User: Which surface of the target, a type I restriction modification DNA specificity domain-containing protein, does this minibinder cover?

Target: MNKIKLKKIARSNLYSYNLKEDNWEYINYLDTGNITMNHINEIQHINLRVEKLPSRAKRKVRYNNIIYSTVRPSQKHFGIIKNILPNFLVSTGFVVLEIDPLKADADFIYYFLT

Starting binder: MDYEEDLTQKDISLFARLALRRGYRVGLDVEEDENGNTLLVVELKRKDASEKELQELFDKFMRKRAQQ

Modelled complex:
Amino acid sequence: MNKIKLKKIARSNLYSYNLKEDNWEYINYLDTGNITMNHINEIQHINLRVEKLPSRAKRKVRYNNIIYSTVRPSQKHFGIIKNILPNFLVSTGFVVLEIDPLKADADFIYYFLT
Amino acid sequence: MDYEEDLTQKDISLFARLALRRGYRVGLDVEEDENGNTLLVVELKRKDASEKELQELFDKFMRKRAQQ
């Protein structure tokens, strides 16, 4: 099979929960096992007044970010963010890819994930 | 054939659209390099493409990119 690979250093993981500034009282948290091919099974609501922030709950997302788990990629834990819940964090098990809408169509890029 | 060019996301989208029109399939993957950088990898695959056809597609892309 003949192929071309185009490799580019990605804008990724740009925004993180800031322990000093954010001081959120709760989070909505998406772990890698709770999304498969853009289908979300569960988002965990965690009350930070009574529970500790999970150690992996660190990555903020924006509209049209692509999230992609690089651990065991055959399990297809990836998706594209179209709705952002309040106080939303995703696991550090995801790479959070930033697609600049002035330079590329994120839906086009996501559509060809295999 | 691997191309390691300093391409923008717009460049990748353009090249993918040109390749799709010629019957290539487009895949997306994520890799990590030796320095820990995250790489966006776009694969353009066609079972019966020759090396010459792949080079011609890339040359056409480079000409269109330069006109921007």

Expert: It covers the target's lysine-rich strand from Lys3 to Ile9, a hydrophobic helical patch formed by Phe108, Ile109, Phe112 and Leu113, and nearby residues. The binder's first and third strands pair with that target strand, while its first helix and second strand meet the patch. All structures and changes in binding here are predictions, not measurements.

User: Take the start as the incumbent. What do the binder mutations Leu40 to Tyr and Leu54 to Ile do?

Expert: They are predicted to destabilize the complex. Leu40, in the third strand, pairs backbones with target Lys8, and Leu54, in the second helix, rests against target Asn2, Lys3 and Ile4. The mutant cannot be placed reliably, so its contacts are unknown.

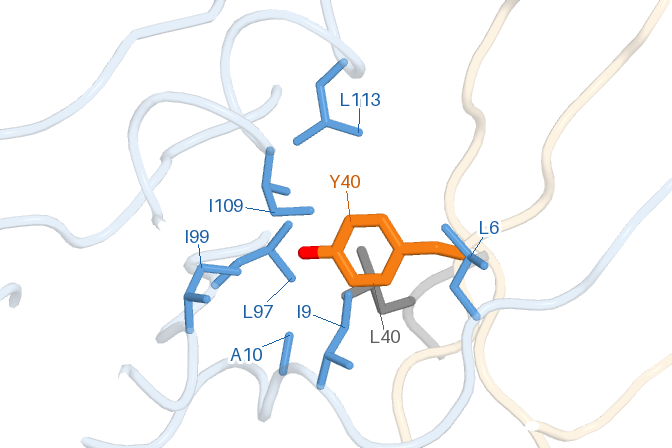
Leu40 to Tyr, with the old side chain gray, the new one orange, and target residues including Ala10, Ile109 and Leu113 blue. The close-ups each come from a single predicted structure, whose polar contacts are dashed; only those that persist from model to model count as bonds in the text.

User: What about Tyr3 to His, Leu7 to Gly and Leu54 to Met?

Expert: This mutant is predicted to destabilize the complex. Its placement is uncertain, but Tyr3 and Leu7 normally cover target Ile4 and Leu6, and glycine has no side chain for that job.

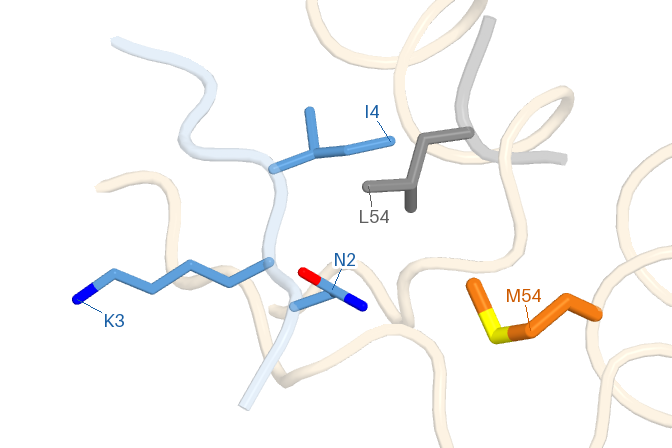
Leu54 to Met, overlaid on the incumbent's pose, near target Asn2, Lys3 and Ile4.

User: And Leu20 to Ala, Arg25 to Tyr and Val30 to Glu?

Expert: Destabilization is predicted, with no dependable structure. In the incumbent, Leu20 touches target Phe112, Val30 touches target Tyr68 and Thr70, and Arg25 has no lasting partner. Shrinking one hydrophobic side chain and charging another could weaken that packing.

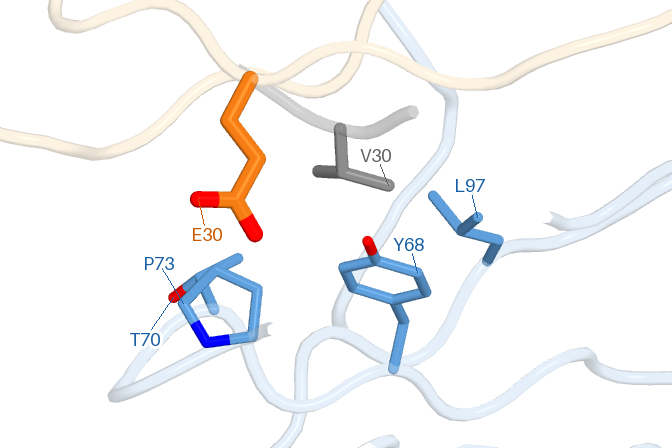
Val30 to Glu, overlaid on the incumbent's pose, near target Tyr68 and Thr70.

User: How do Val41 to Trp, Leu44 to Ser and Ala49 to Thr fare?

Expert: They are predicted to destabilize the complex. Val41 lies against target Lys5 and Lys7, while the backbones of Leu44 and Ala49 bond to target Ile4 and Asn2. Strand pairing may suffer, though no trustworthy model shows it.

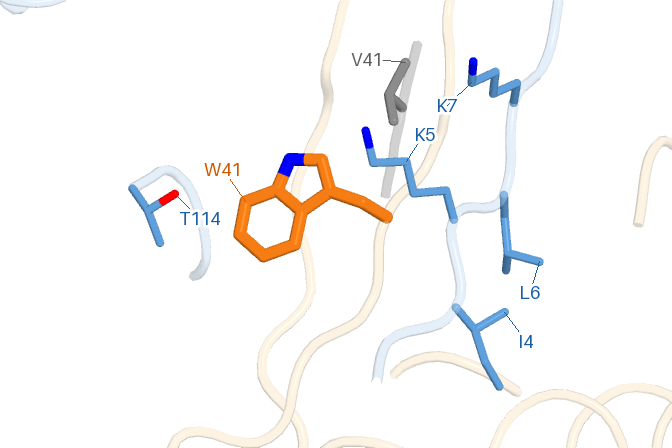
Val41 to Trp, overlaid on the incumbent's pose, near target Lys5 and Lys7.

User: What of Gln9 to Met, Val41 to Thr and Leu44 to Asn?

Expert: The prediction is a less stable complex, of unclear geometry. Gln9, in the first helix, hydrogen-bonds to the backbone of target Glu98 and Asp100, a role methionine's side chain cannot fill. The other mutations make the third strand more polar.

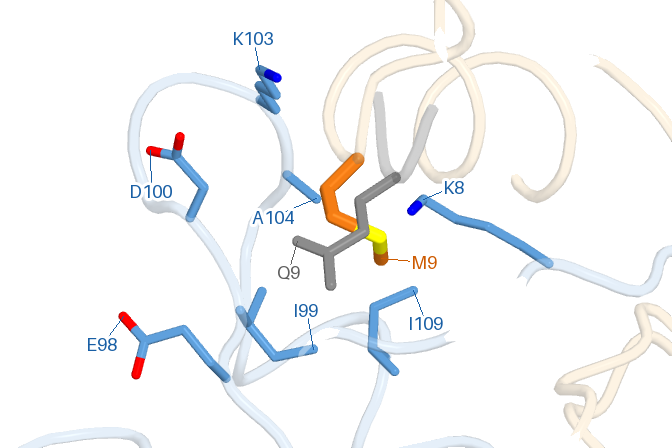
Gln9 to Met, overlaid on the incumbent's pose, near target Glu98, Ile99 and Asp100.

User: Asp2 to Trp with Lys47 to Val?

Expert: The pair is predicted to destabilize the complex. Asp2 sits against target Lys5, while Lys47 only grazes target Met1 and Asn2. Losing an acid beside lysines might matter, but the mutant's arrangement is unresolved.

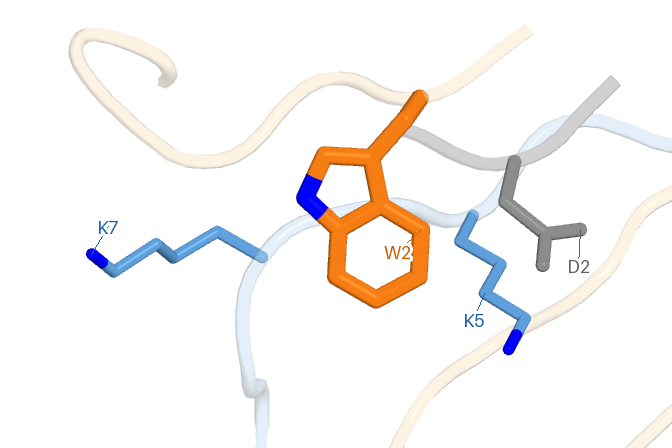
Asp2 to Trp, with target Lys5 and Lys7.

User: What happens with Leu28 to Arg, Leu40 to Gln and Leu44 to Ile?

Expert: They are predicted to destabilize the complex, and no reliable pose emerges. Leu28, in the second strand, nestles against target Ile109, Phe112 and Leu113, probably a poor setting for a charge. The other mutations alter residues that pair with the target strand and may contribute.

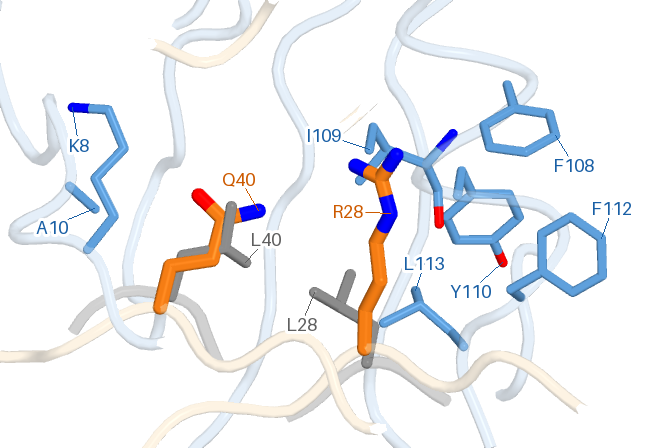
Leu40 to Gln and Leu28 to Arg, overlaid on the incumbent's pose, near target Lys8, Ile109 and Phe112.

User: And Arg17 to Tyr, Val26 to Met and Leu57 to Met?

Expert: These are predicted to destabilize the complex. Arg17 and Val26 lean on target Phe108 and Phe112 respectively, and Leu57 brushes target Ile4. Without a credible mutant structure, the cause stays open.

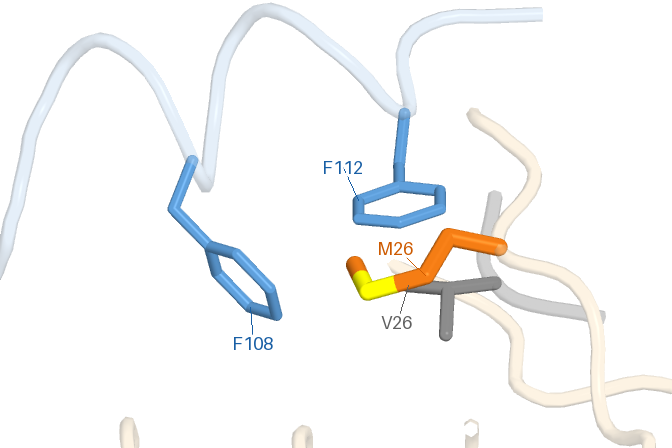
Val26 to Met, overlaid on the incumbent's pose, near target Phe108 and Phe112.

User: How about Met1 to Lys, Leu40 to Tyr and Val41 to Phe?

Expert: A destabilized complex is predicted, with the binder's position in doubt. All three sites adjoin the target's lysine-rich strand, where another positive charge could be repelled and neighbouring rings could crowd the pairing.

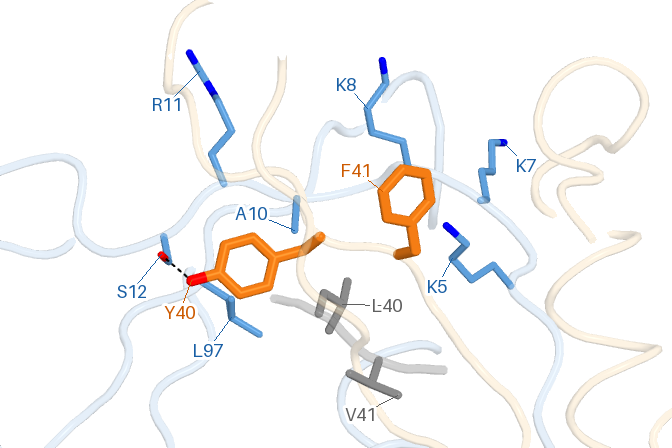
Leu40 to Tyr and Val41 to Phe, with target Lys5, Lys7 and Lys8.

User: What do Asp2 to Glu, Leu28 to Met and Leu44 to Ala do?

Expert: They are predicted to stabilize the complex greatly, and this mutant becomes the incumbent. Where Asp2 touches target Lys5, Glu2 forms a salt bridge with target Lys7. Met28 keeps leucine's hydrophobic partners, and Ala44 keeps the backbone bond to target Ile4.

Binder Thr38, Leu40 and Val42 also gain packing on target Ala10, Ile109 and Leu6 respectively. Flexible methionine and small alanine may let the sheet settle closer, but no single mutation can be credited.

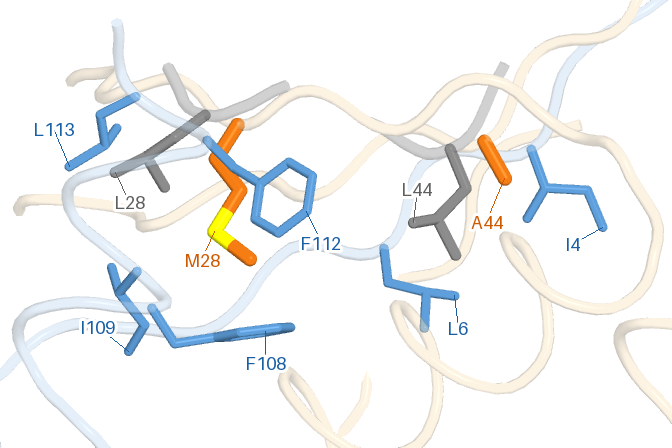
Leu28 to Met and Leu44 to Ala, with target Ile4, Ile109, Phe112 and Leu113.

User: What about Met1 to Asn, Glu2 to Asp and Tyr3 to Asn?

Expert: This set is predicted to stabilize the complex and is carried forward. The contacts do not explain why. The binder's N-terminus loses its backbone pairing, its packing on target Ile4 and Leu6 and its salt bridge to target Lys7, leaving Asp2 just skimming target Lys5.

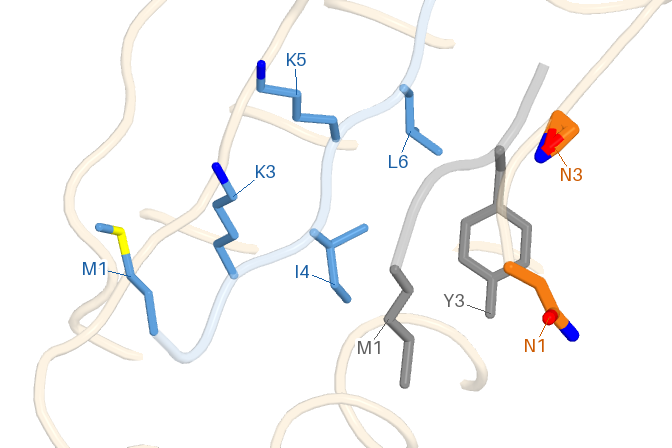
Tyr3 to Asn and Met1 to Asn, with target Lys3, Ile4, Lys5 and Leu6.

User: And Gln9 to Met, Leu40 to Met and Phe58 to Asn?

Expert: They are predicted to destabilize the complex severely, so the incumbent stays. Met9 retains packing on target Lys8 and Ile99 but lacks glutamine's hydrogen bonds to the target backbone, a plausible cost. Residue 40 shifts from target Ile109 to Leu113, and Asn58 loses a faint contact with target Leu6.

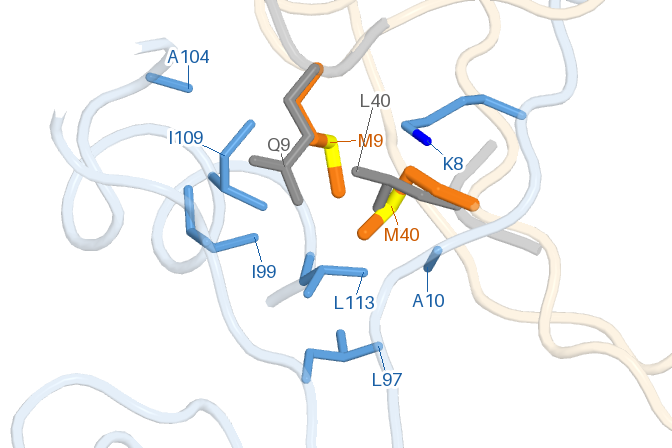
Gln9 to Met and Leu40 to Met, with target Lys8, Ile99, Ile109 and Leu113.

User: Ala16 to Val with Leu54 to Asp?

Expert: Together they are predicted to destabilize the complex. Residue 16 moves from target Phe108 to Phe112, and binder Gln9 slides toward target Lys103 through Asp105. Asp54 gains a hydrogen bond to the backbone of target Lys3, which may not repay putting a charge against target Ile4.

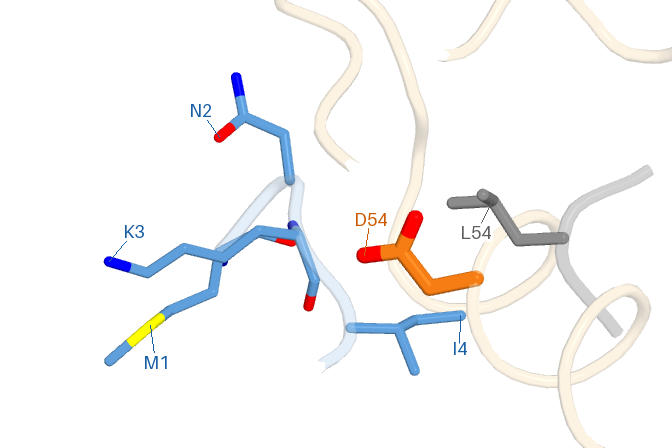
Leu54 to Asp, with target Asn2, Lys3 and Ile4.

User: How do Arg17 to Leu, Val41 to Met and Glu43 to Asp fare?

Expert: Strong destabilization is predicted, without a convincing pose. The incumbent's Glu43 forms a salt bridge with target Lys3, which shorter aspartate may not reach. Changes at Arg17, on target Phe108, and Val41, on target Lys5 and Lys7, could matter too.

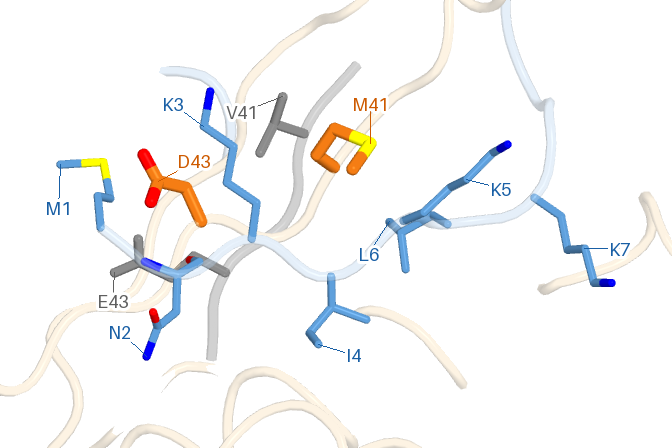
Glu43 to Asp and Val41 to Met, with target Lys3, Lys5 and Lys7.

User: What of Leu7 to Tyr and Met28 to Trp?

Expert: They are predicted to destabilize the complex greatly. Trp28 reaches target Tyr68 and bonds to the backbone of target Leu113, but gives up target Ile109 and Phe112, suggesting the ring is too large for methionine's site. Tyr7 trades target Lys8 for Ile4.

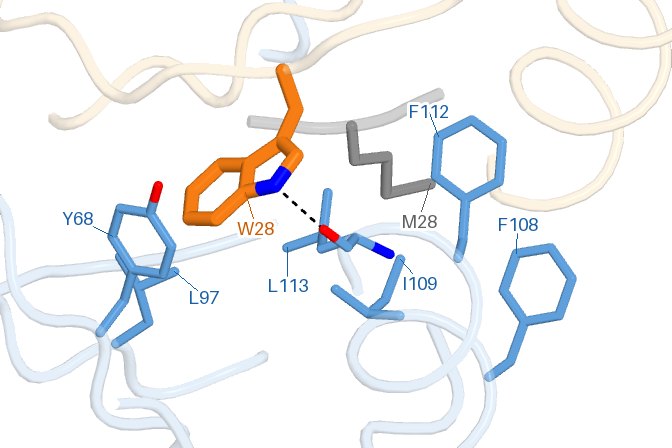
Met28 to Trp, with target Tyr68, Ile109, Phe112 and Leu113.

User: And Asn3 to Tyr with Lys45 to Tyr?

Expert: This mutant is predicted to stabilize the complex and becomes the incumbent. Unlike Asn3, Tyr3 covers target Ile4 and Leu6 and pairs backbones with target Lys5 and Lys7. Alongside it, binder Asn1 bonds to target Lys5, and Asp2 forms a salt bridge with target Lys7. Tyr45 keeps lysine's contact with target Lys3 and adds target Asn2.

The renewed pairing may help, but an earlier mutant improves while losing Tyr3, so its contribution is uncertain.

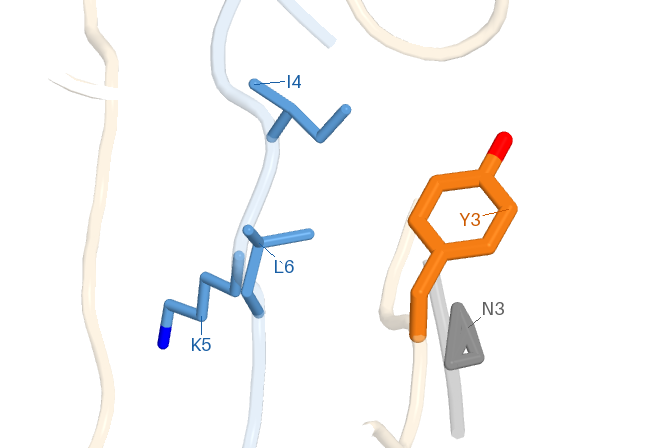
Asn3 to Tyr, with target Ile4, Lys5 and Leu6.

User: What do Gln9 to Met and Phe15 to Leu do?

Expert: They are predicted to destabilize the complex sharply. In this incumbent, Gln9 hydrogen-bonds to the backbone of target Lys103 and Asp105. Met9 packs broadly but makes neither bond. Leu15 keeps target Leu6 yet loses target Ile4, and the binder's N-terminal pairing loosens. Either mutation could be responsible.

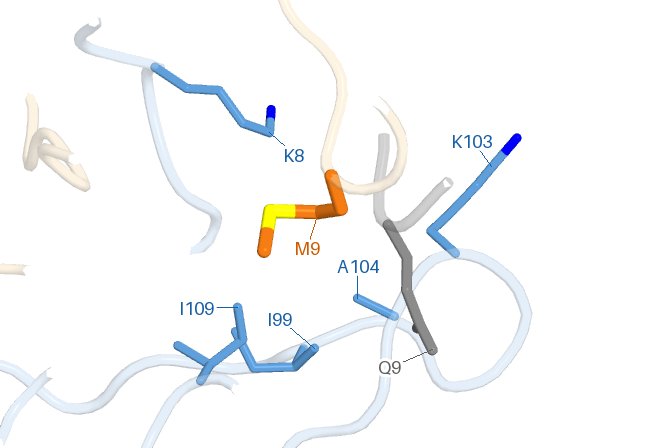
Gln9 to Met, with the old binder overlaid on the new pose, near target Lys8, Ile99 and Lys103.

User: Which design ranks highest overall?

Expert: The incumbent, which is predicted to form a far more stable complex than the start. It carries Met1 to Asn, Leu28 to Met, Leu44 to Ala and Lys45 to Tyr.

Its sequence: NDYEEDLTQKDISLFARLALRRGYRVGMDVEEDENGNTLLVVEAYRKDASEKELQELFDKFMRKRAQQ

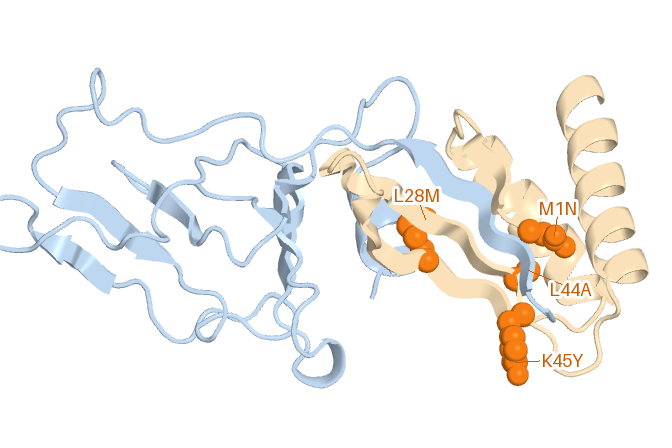
The final complex, with the target pale blue, the binder pale orange and side chains that differ from the start as orange spheres.

User: What does this target want from a binder?

Expert: The predictions favor backbone pairing along the target's N-terminal strand through binder positions 38, 40, 42, 44 and 46, with acids at 2, 6, 31 and 43 meeting target lysines. They favor hydrophobic side chains of moderate size at 26, 28, 30 and 40 against the helical patch, and Phe15 and Leu54 over target Ile4. Position 9 appears to need hydrogen bonding, as glutamine supplies. Valine suits 41, alanine suffices at 44, and tyrosines fit at 3 and 45.

They disfavor mutants with methionine at 9, arginine or tryptophan at 28, acids at 30 or 54, or aromatic rings at 40 or 41. Because every mutant combines mutations, each of these single-position preferences is an inference.